The target is large ribosomal subunit protein uL23 from the Microgenomates group.

Target sequence: MKLSDVIIKPLITEKATGKAQIEVYTFVIHNQAGKAQIKTVLESIYKVKVKSVNITNRHGKTRRVGKYRLVKTLPNKKIAYVTLKSGQIDIFPKA

Starting nanobody, numbered sequentially along its chain: QVQLQESGGGLVQAGGSLRLSCAASGRTDDIYVTGWYRQAPGKERELVATIFASDYIDYADSVRGRFTIARDNAKNTVYLQMNSLNPEDTAVYYCNAQTVNRRTFESEEYWGQGTQVTVSS

Every structure and binding outcome described here is predicted by computation, and none is measured.

Round 1 makes R102K+F105S in the nanobody's CDR3, and the pair is computed to be strongly unfavorable. In the parent sequence, R102 forms a salt bridge with target D90 and both rests against target Y46 and makes a backbone hydrogen bond to it. Binder F105 lies on a hydrophobic patch formed by target L3, I7, P10, F27, I45 and Y46. The variant cannot be placed reliably on the target. A small, polar serine probably covers that patch poorly, but its effect cannot be separated from that of the lysine.

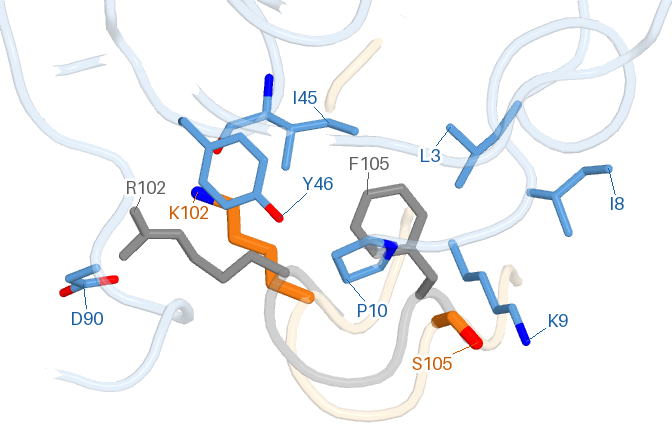
R102K+F105S is overlaid on the parent pose near target P10, I45, Y46 and D90, with old side chains gray, new ones orange and target residues blue. Throughout, dashed lines are the polar contacts of just the one model drawn; the text goes by what most predictions agree on, which may be fewer bonds.

Round 2 tries E109D in CDR3, which is neutral in the prediction. The glutamate only grazes target K2, and the shorter aspartate keeps the charge but has no consistent contact. There appears to be little to lose here, and the parent sequence stays as it is.

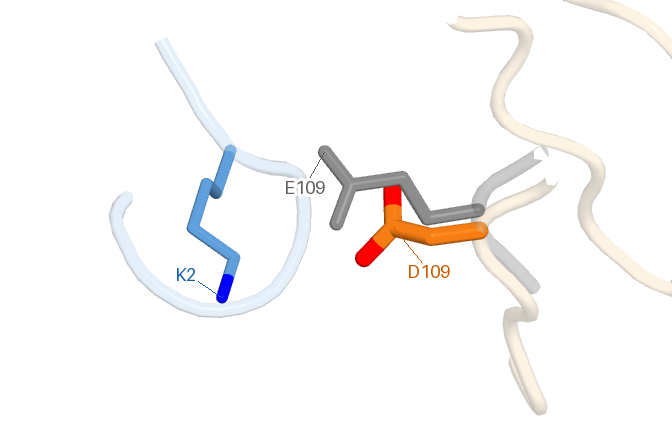
E109D is shown beside target K2.

Round 3 combines Y32V+A53P+F105E, one mutation in each CDR, and comes out far behind in the prediction. Binder Y32 normally touches target L3, S44 and I45 and hydrogen-bonds to the L3 backbone, while binder A53 sits against target S44. No dependable complex emerges for the variant. Placing a carboxylate on the hydrophobic patch under F105 is a plausible cost, although the smaller valine and the rigid proline may also contribute.

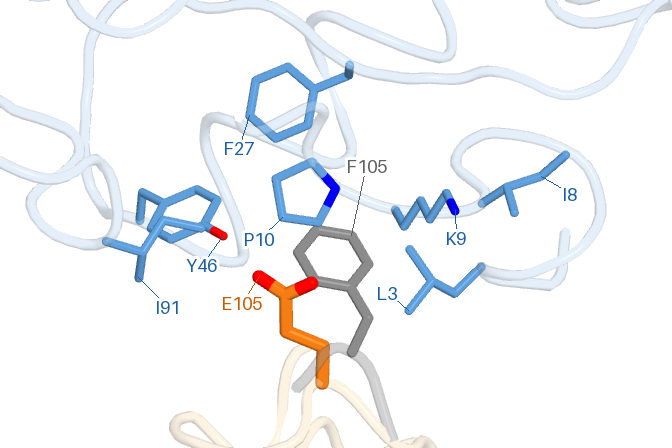
F105E is overlaid on the parent pose among target L3, P10, F27, Y46 and I91.

In round 4, F52V in CDR2 is predicted to impair binding severely. The phenylalanine spans target M1, T40 and S44, and with valine the binding mode becomes uncertain. Both side chains are hydrophobic, so the reach and flat face of the ring are probably what matter.

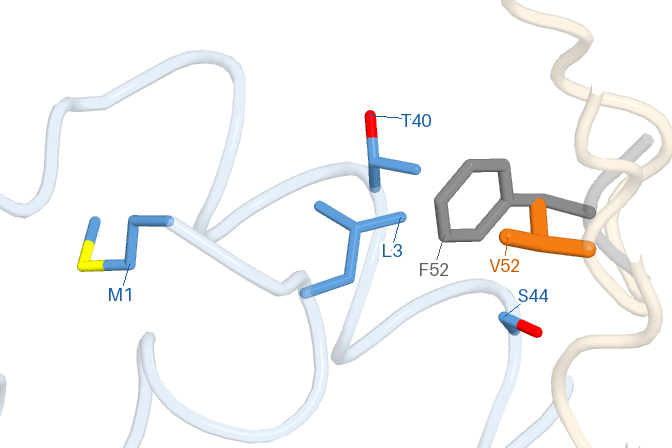
F52V is shown with target M1, L3, T40 and S44.

Round 5 changes the next residue with A53L, which is computed to be highly unfavorable. Alanine lies against S44 on a target helix, whereas the leucine variant finds no convincing fit. A likely explanation is that CDR2 approaches the helix too closely to accommodate a bulky side chain here.

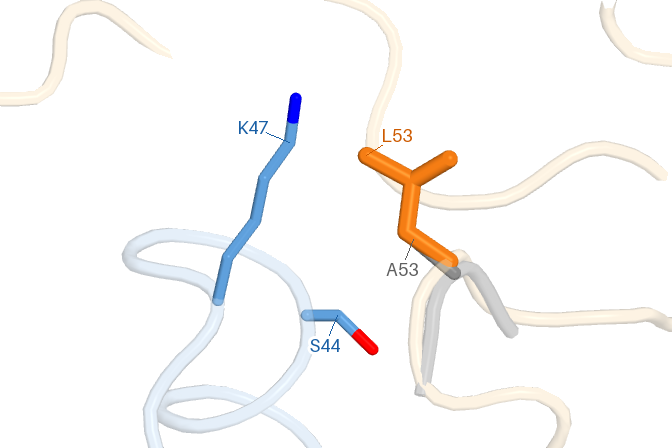
A53L is shown near target S44 and K47.

Round 6 introduces V100R in CDR3 and comes out ahead in the prediction. Valine touches target L3 and I45, and arginine keeps the I45 contact. Elsewhere, binder A53 gains a backbone hydrogen bond to target S44, binder Q98 gains a hydrogen bond to target S4, and binder F52 shifts from target M1 to L3. Binder Y32 loses its hold on L3. The benefit may come from this wider adjustment, since the arginine's own packing does not explain it. V100R enters the parent sequence.

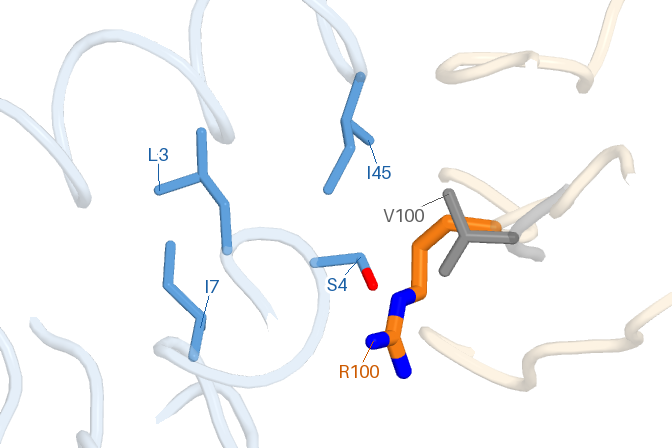
V100R is shown with target L3, S4, I7 and I45.

Round 7 tests F105L, which is predicted to impair binding. In the current parent sequence, F105 contacts target I7, I8, K9, P10, Y46 and I91. Leucine keeps K9, P10 and Y46 but exchanges the others for F27 and I45, while binder R100 gains a hydrogen bond to the backbone of target I7. Leucine thus still occupies the hydrophobic patch, though perhaps less snugly in this setting. The mutation is not kept.

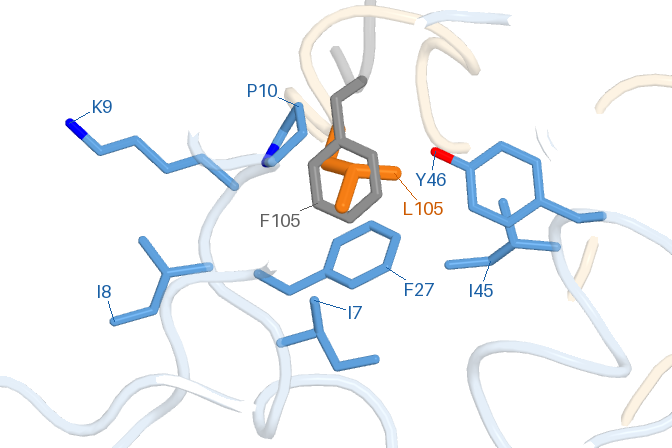
F105L is shown against target I7, I8, K9, P10, F27, I45 and Y46.

Round 8 tries Y32Q+F105L, and the pair is computed to be unfavorable. Binder Y32 rests on target S4, S44 and I45, whereas glutamine hydrogen-bonds to S44 and retains I45. The leucine sits as it does in round 7. The binder gains contacts with target K2, S4 and D5, but its F52 leaves target T40 and its A53 leaves target S44. Gains near the target's N-terminus apparently fail to offset the changes at the helix and the patch.

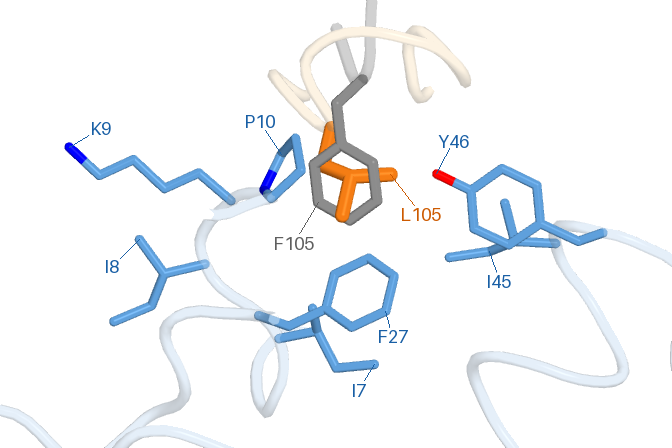
The F105L mutation of this pair is shown with target K9, P10, F27, I45 and Y46.

Round 9 makes Y32Q alone, which falls far behind in the prediction. With the tyrosine that covers target S4, S44 and I45 removed, no reliable complex is obtained. The same glutamine is less damaging alongside L105 in round 8, which suggests that the effects of these mutations do not simply add.

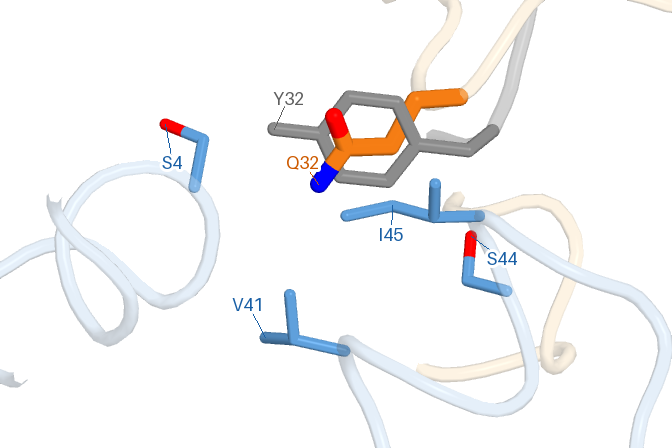
Y32Q is shown with target S4, V41, S44 and I45.

In round 10, R102Y is predicted to impair binding greatly. In this parent sequence, R102 lies against target I45 and Y46 and makes backbone-mediated hydrogen bonds with both, although it is also close to the positive charge of target K47. Tyrosine would remove that repulsion, yet the variant has no well-defined placement. Arginine's flexible reach and hydrogen bonding seem to outweigh the nearby like charge.

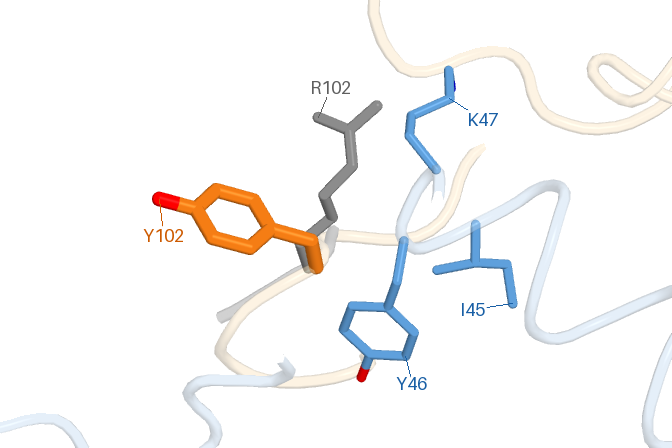
R102Y is shown beside target I45, Y46 and K47.

Round 11 makes Y56Q+F105L, which is computed to be favorable. In CDR2, Y56 touches target L3 and T40, and glutamine keeps only T40. Binder L105 settles on target K9, P10, F27 and I45. Binder Y32 and V33 now reach target L3, and R100 meets target S4, although the hydrogen bonds gained in round 6 and a salt bridge from binder E109 to target K2 are lost. Because F105L alone is unfavorable on the same parent, Y56Q makes the difference, at least with L105 present. Removing the ring may free L3 for CDR1. Both mutations are carried forward.

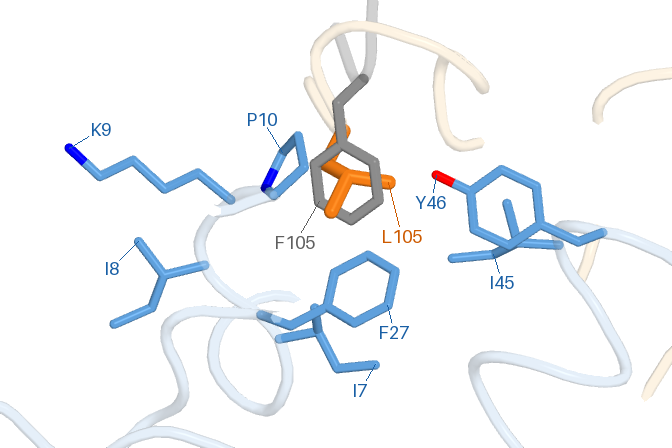
F105L, made here with Y56Q, is shown among target I7, K9, P10, F27, I45 and Y46.

Round 12 applies Y32Q to the updated parent sequence and comes out far behind in the prediction. The tyrosine here contacts target L3, S44 and I45, and the glutamine variant cannot be positioned with confidence. L105 is evidently not enough to make the ring dispensable, perhaps because the ring now helps cover L3.

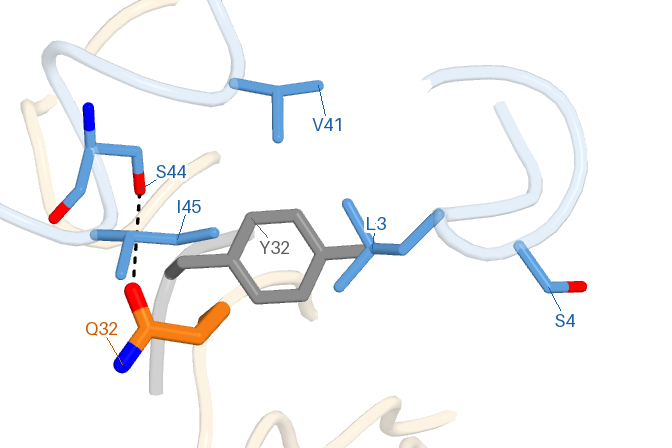
Y32Q is shown with target L3, S4, V41, S44 and I45.

Round 13 tests Y32S+S54V, a pair computed to be strongly unfavorable. Binder S54 in CDR2 touches target E43 and hydrogen-bonds to target S44 through both backbone and side chain. Valine lacks the hydroxyl, and serine at binder position 32 has little of tyrosine's packing surface. Either loss could explain why no trustworthy arrangement is found.

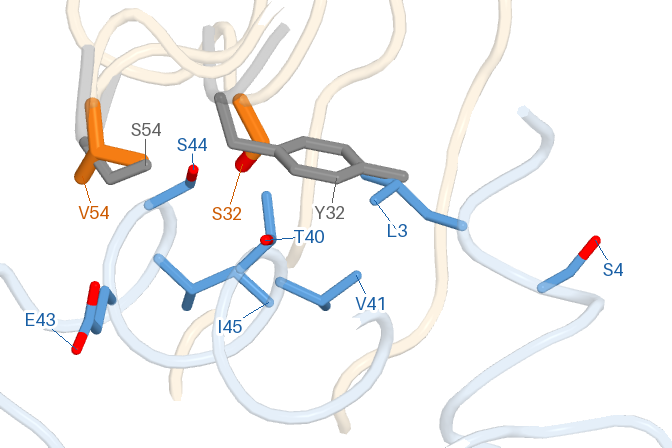
Y32S+S54V is shown near target L3, T40, E43, S44 and I45.

Round 14 combines Y32F+Q98L+R102Y and is predicted to impair binding substantially. Binder F32 keeps target S44 and I45 but trades L3 for V41. Binder L98 leans on target L3, which Q98 only brushes. Binder Y102 keeps the Y46 interactions, adds target I91 and replaces the salt bridge to target D90 with a hydrogen bond. These reasonable-looking contacts do not readily explain so large a setback. R102Y is a suspect, given round 10, but is not isolated here.

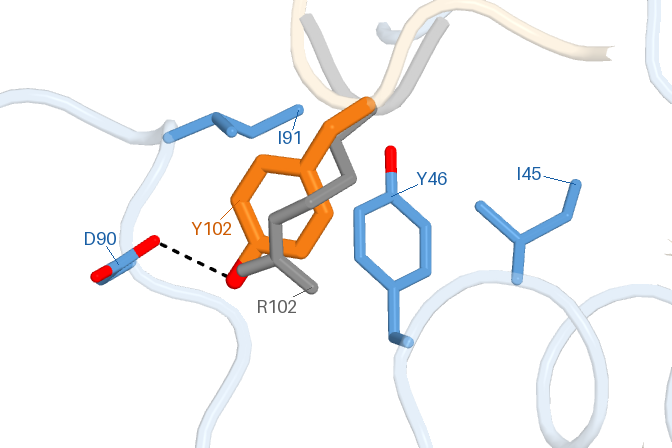
R102Y is shown with target I45, Y46, D90 and I91.

In round 15, R102W comes out far behind in the prediction. The parent arginine lies along target Y46 and pairs with target D90, while the tryptophan variant yields no credible complex. Together with the tyrosine results, this suggests that a neutral aromatic ring is a poor substitute for a flexible, positively charged side chain at this site.

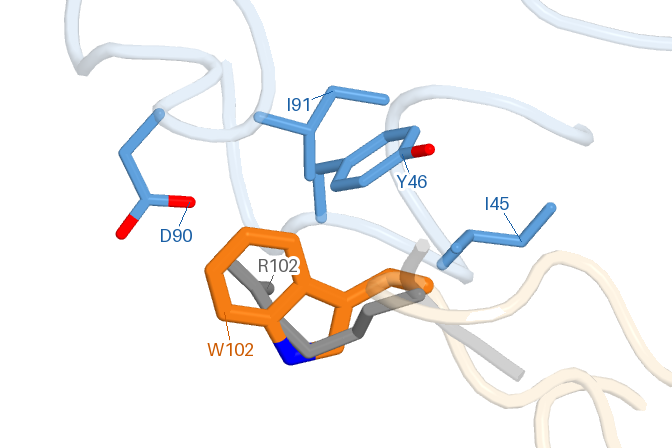
R102W is overlaid on the parent pose near target I45, Y46, D90 and I91.

Round 16 alters CDR2 with F52I+A53P+S54D, which is computed to be highly unfavorable. All three parent residues contact target S44, with F52 also reaching target L3 and T40, and S54 reaching target E43. The variant's placement is unresolved. Isoleucine removes the ring, proline constrains the backbone, and aspartate brings a negative charge toward E43, so any of them could be responsible.

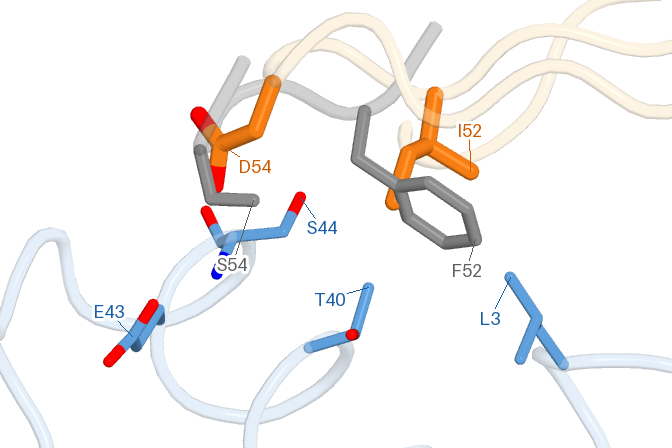
F52I and S54D are shown with target L3, T40, E43 and S44.

Round 17 makes Y32Q+V33L+R100V, and the combination is predicted to improve binding. Binder Q32 gives up the tyrosine's contact with target L3 but hydrogen-bonds to target S44 and the I45 backbone. Binder L33 meets L3 with a longer side chain than valine offers. The restored V100 keeps target I45 and drops arginine's hydrogen bonds to the target S4 and I7 backbones. Binder F52 moves from L3 back to target M1, and framework Y37 bonds to the M1 backbone.

Since Y32Q alone fares very poorly on this parent, one or both accompanying mutations must change the outcome. Possibly L33 covers L3 well enough to release position 32 for a polar role. All three mutations are kept.

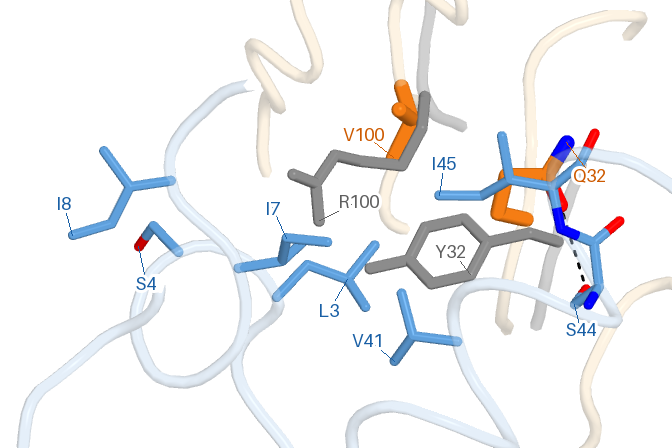
Y32Q and R100V are shown with target L3, S4, I7, S44 and I45.

The round 17 design is the best overall and comes out far ahead of the starting nanobody in the prediction, with a confidently modelled interface. It carries Y32Q+V33L+Y56Q+F105L, with position 100 back at valine.

Final sequence: QVQLQESGGGLVQAGGSLRLSCAASGRTDDIQLTGWYRQAPGKERELVATIFASDQIDYADSVRGRFTIARDNAKNTVYLQMNSLNPEDTAVYYCNAQTVNRRTLESEEYWGQGTQVTVSS

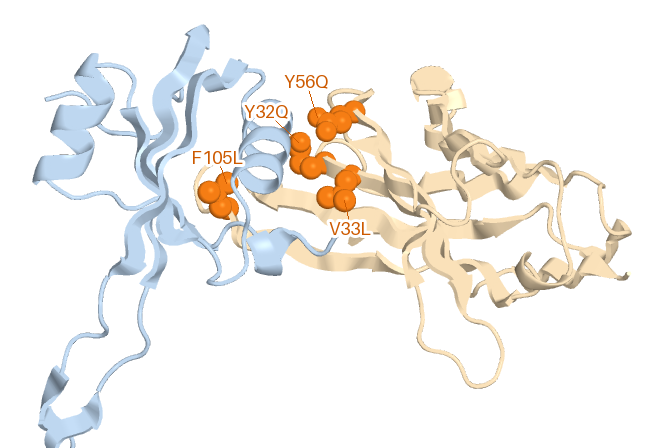
The whole final complex is shown with the target pale blue, the binder pale orange and side chains that differ from the start as orange spheres.

The predictions favor a binder that meets the target helix around T40, S44 and I45 with close packing and neutral hydrogen-bonding groups. On the binder, this means an aromatic F52, a small A53, S54 and Q56. Position 32 favors tyrosine in most settings, and glutamine comes out ahead only in the company of L33 and V100. At the target's N-terminus, binder L33 covers L3, while binder Y37 and Q98 hydrogen-bond to the target backbone.

In CDR3, the predictions favor arginine at 102, against target Y46 and D90, and a hydrophobic residue at 105 for the target patch around P10, F27, I45 and Y46. Phenylalanine is preferred there alongside Y56, while leucine serves well with Q56. Binder V100 and R103 add packing against target I45 and I91, respectively, and position 109 accepts either acidic residue in the starting design.

The changes to avoid are shrinking binder F52, enlarging A53, putting an aromatic ring at 102 and removing the Y32 ring on its own. Polar residues at 105, proline at 53 and replacements for S54 also look risky, although they appear only in combinations. Because Y32Q and F105L are each computed to be unfavorable alone yet both belong to the best design, each mutation is best judged together with the rest of the interface.